User: What surface does this minibinder cover on the TRUD domain of Aeromonas hydrophila tRNA pseudouridine synthase D?

Target: GVPNYYGEQRFGRGGNNLEAAKAMFAGKRIKDRNKRSLYLSAARSMLFNAIVSARIEQGLAHQLLAGDCVMLKGSHSIFSEEGVTPELAARLASGDVQLTAPQWGRGRLASQGAAAEFEQSVLAPYHDWCDGLEKAGLDQDRRPLLL

Starting binder: RPRRRLSREERREALRIFERYAGDPERAFNEGLFELYMYILENYGDEYTKQDFVDLLDDAEDLMFEFFERYERERRRNQ

Expert: Its second and third helices cover target leucines L38, L40 and L138, bordered by the positive charges of target R10 and R33. All structures and binding effects here are predictions, which experiments might contradict.

User: What does Q51M+V54F do?

Expert: It is predicted to impair binding. In the starting design's third helix, Q51 hydrogen-bonds to the target's D139 backbone and V54 rests against target S41 and L138. The variant has no reliable pose, so crowding by phenylalanine is only a guess.

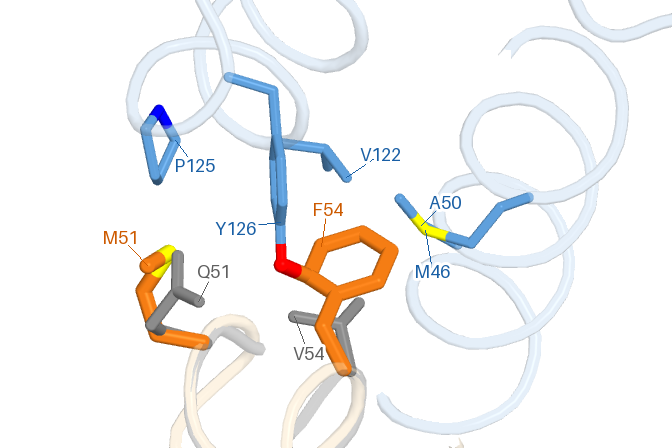
Q51M+V54F is overlaid near target M46, A50 and Y126, with old side chains gray, new ones orange and target residues blue. These views use one predicted model apiece and draw its polar contacts as dashes; some don't hold up in repeat predictions, and the text doesn't count them.

User: And L57W?

Expert: The prediction is impaired binding. L57, in the third helix, lies against target R10. Tryptophan may be too bulky there, but its placement is uncertain.

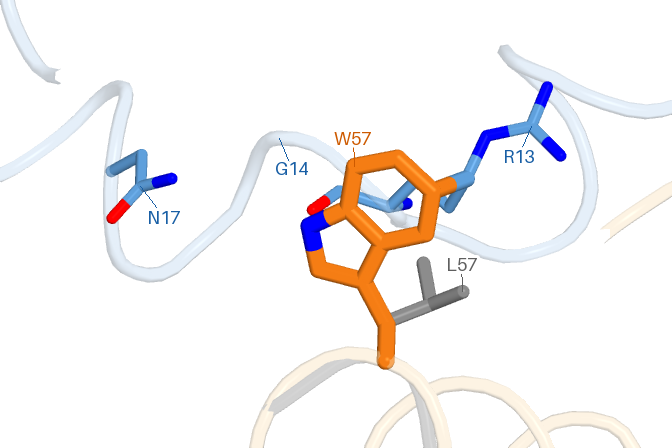
L57W is overlaid near target R13, G14 and N17.

User: What about L41A+K50L?

Expert: This pair is predicted to improve binding and becomes the incumbent, the best design so far. Third-helix K50 sits near target R33, a like charge, whereas leucine nestles against target S37, L40, A136 and L138. Second-helix A41 gives up contact with target N34. Less repulsion and more packing plausibly help, though neither mutation is tested alone.

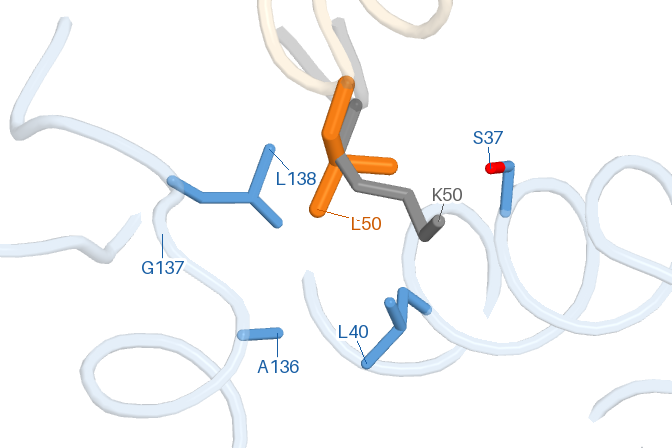
K50L appears with target S37, L40, A136 and L138.

User: How does F34Q+T49S+D58N fare?

Expert: It probably impairs predicted binding. In the third helix, N58 keeps only a hydrogen bond to target R10, where D58 has a salt bridge plus bonds to target Y6 and Q103. That may outweigh Q34's new bond to the target's Q9 backbone. Loop position 49 makes no stable contact either way.

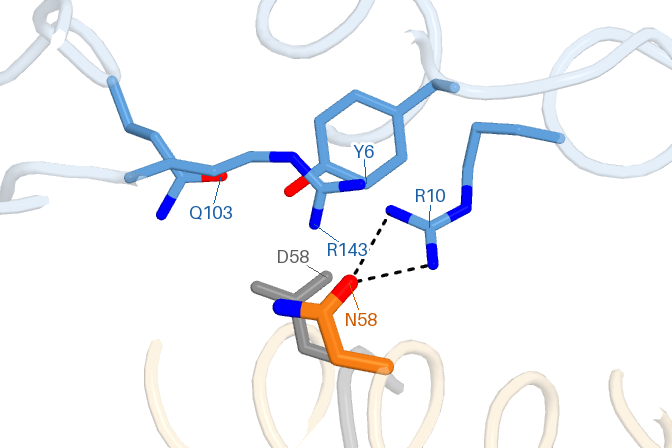
D58N appears with target Y6, R10 and Q103.

User: And E26V+M38A+E72L?

Expert: Binding is predicted to improve, so all three carry forward. Second-helix V26 gains packing against target R13, which also forms a salt bridge with binder D24, a possible source of the benefit. Position 38 still only grazes target N34, and 72 stays uninvolved.

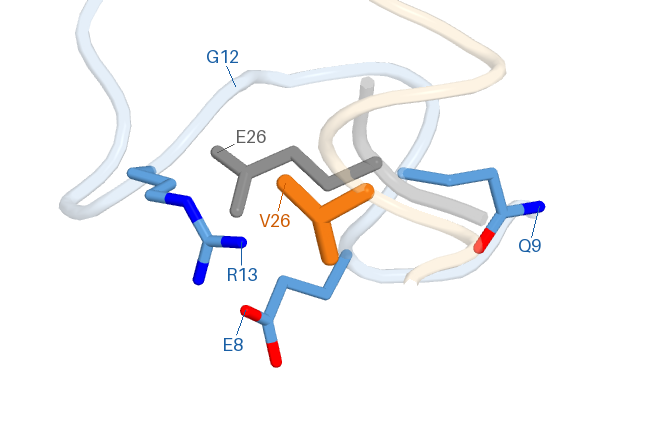
E26V is shown beside target Q9, G12 and R13.

User: What happens with E10A+N78L?

Expert: This variant is predicted to impair binding. The pose shifts and binder D24 and V26 lose target R13. Neither mutated position, in the first and third helices, holds the target before or after, so the shift is unexplained.

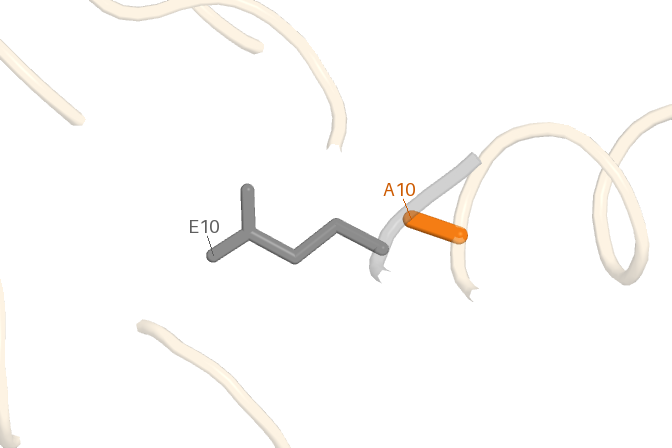
E10A is shown, with no target residue nearby.

User: And R75Y?

Expert: Impaired binding is predicted. This third-helix position has no lasting target contact with either side chain, yet the binder moves and D24 and V26 release target R13. The contacts do not reveal why.

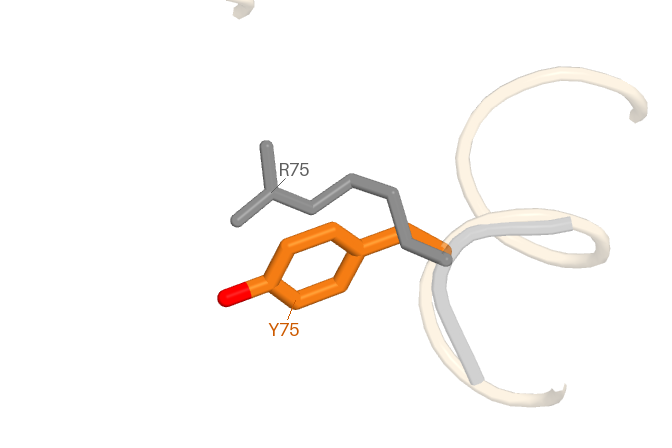
R75Y is overlaid, with no target residue in range.

User: What about D24N+F29S+F53N?

Expert: Together they are predicted to impair binding. Loop residue N24 loses the salt bridge to target R13, and second-helix S29 keeps target Q9 but loses R10 and L38. New hydrogen bonds from third-helix N53 to target N34 and S37 apparently cannot compensate.

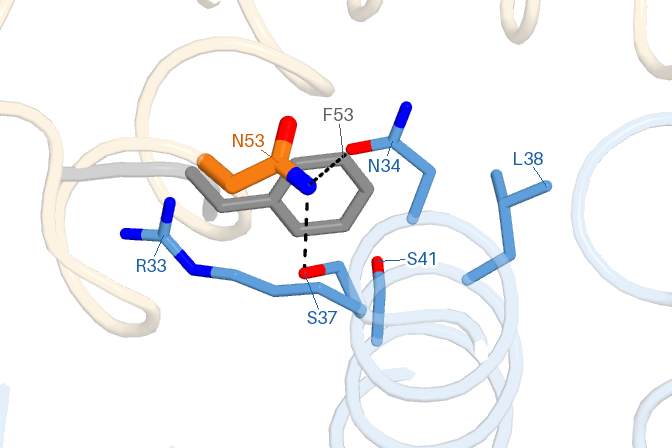
F53N appears with target R33, N34 and S37.

User: And V26E+L50D+D58E?

Expert: Predicted binding is essentially unchanged, and the incumbent stays. Binder positions 24 and 26 lose target R13. D50 trades some packing for a salt bridge to target R36 and a hydrogen bond to S37, while E58 bridges target R143 as well as R10. Gains and losses may cancel.

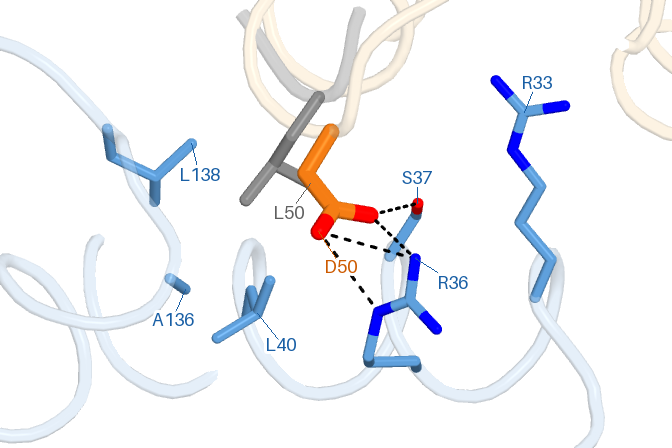
L50D is shown with target R36, S37 and L40.

User: What does Y37L do?

Expert: It is predicted to improve binding and joins the incumbent. Both side chains meet target N34 from the second helix, so the benefit may be indirect. With the smaller leucine, binder R3 gains hydrogen bonds to target Q103 and the R142 backbone, although binder L50 and F53 lose some packing.

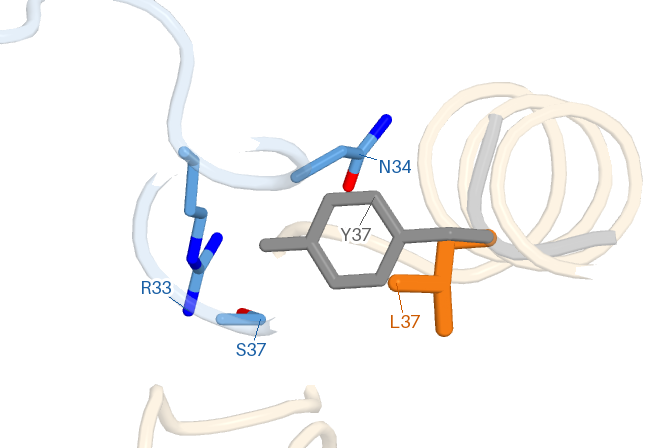
Y37L appears beside target R33, N34 and S37.

User: And T49S alone?

Expert: Binding is predicted to be impaired. Either loop residue merely brushes target R33. Removing the methyl group may alter the loop's shape, since neighboring binder L50 moves from target S37 toward R33 and R36.

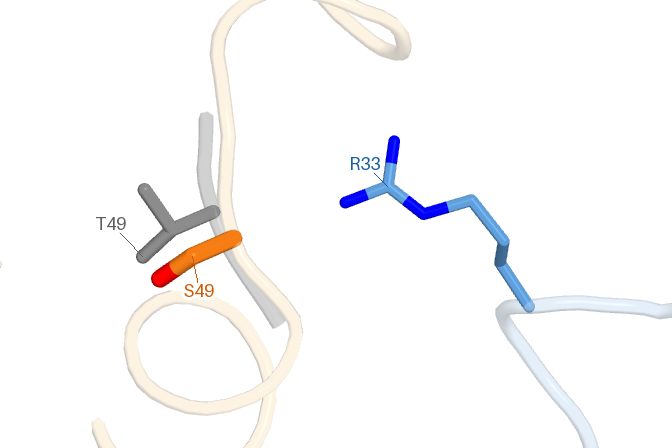
T49S is shown with target R33.

User: How about F34N+Q51F?

Expert: The pair is predicted to impair binding severely. The incumbent's second-helix F34 lies across target D32, N34, K35 and L38, while its Q51 engages target L138 and D139. Lost aromatic packing or added bulk at 51 could be responsible, but no dependable pose emerges.

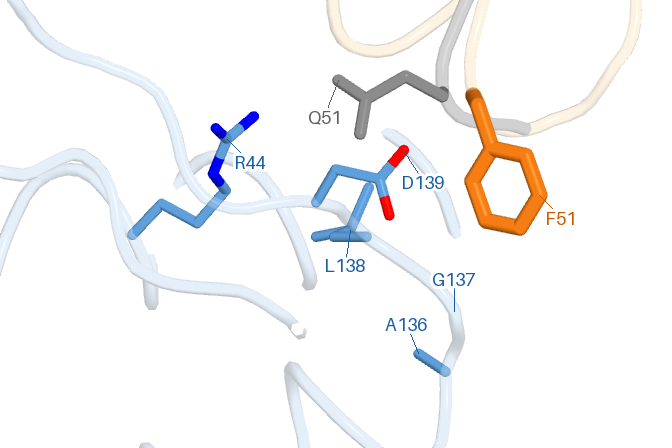
Q51F appears with target R44, L138 and D139.

User: And P25L+N30Y+T49W?

Expert: Predicted binding is greatly impaired, with no trustworthy pose. In the incumbent, second-helix N30 hydrogen-bonds to target N17 and the Q9 backbone, while binder P25 and T49 only skim the surface. The larger replacements may disrupt that fit, though their effects cannot be separated.

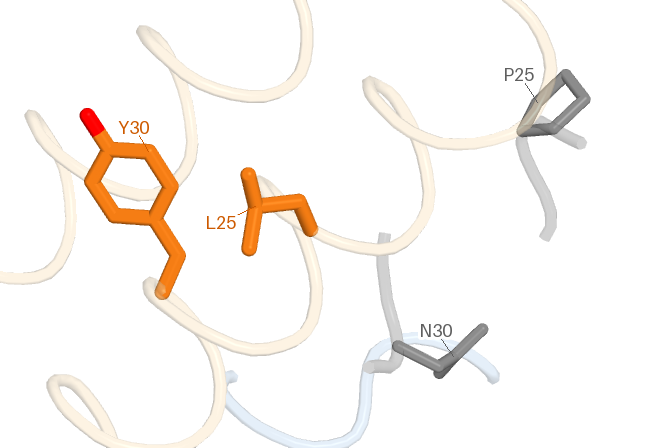
P25L+N30Y is overlaid, with no target residue close enough to draw.

User: What about F29N+Q51K+F53E?

Expert: This variant is predicted to improve binding and becomes the incumbent. N29 gives up target L38 but adds hydrogen bonds to target Q9 and R10. E53 keeps phenylalanine's contact with target R33, adding a salt bridge to it and a hydrogen bond to target S37. K51 lies against target L138 and D139 without glutamine's backbone bond. The new polar contacts plausibly outweigh the losses, which include binder D58's salt bridge to target R10.

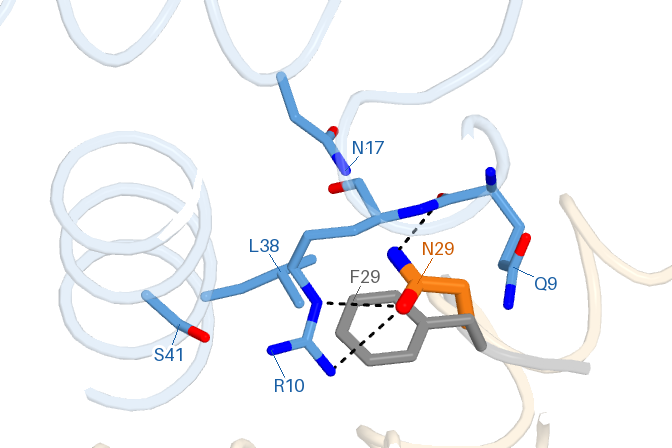
F29N is shown with target Q9, R10 and L38.

User: Which design is best overall?

Expert: The one carrying E26V+F29N+Y37L+M38A+L41A+K50L+Q51K+F53E+E72L. It is predicted to improve binding greatly over the start, with a confidently modelled interface.

Final binder: RPRRRLSREERREALRIFERYAGDPVRANNEGLFELLAYIAENYGDEYTLKDEVDLLDDAEDLMFEFFERYLRERRRNQ

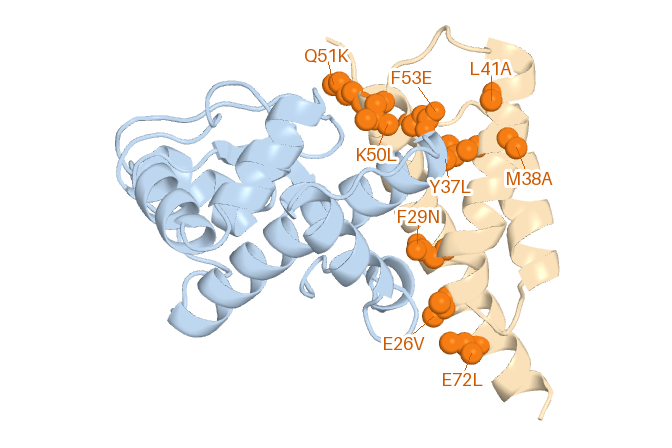
The final complex shows the target in pale blue, the binder in pale orange and the mutated side chains as orange spheres.

User: What does this target want from a binder?

Expert: The predictions favor a nonpolar center edged with acids, though most evidence comes from combined mutations. Binder F34, L50, V54 and L57 cover the target's leucine-rich patch, V26 meets target R13, and leucine beats tyrosine at 37. Binder D24, E53, D55, E61 and D62 pair with target arginines, an acid seems preferable at 58, and N29 and N30 supply hydrogen bonds. Position 50 appears to tolerate aspartate too.

They disfavor lysine at 50, serine at 49, tryptophan at 57, and combinations that put aromatics at 30, 51 or 54 or make 34 polar. Even positions away from the interface, such as 75, need care.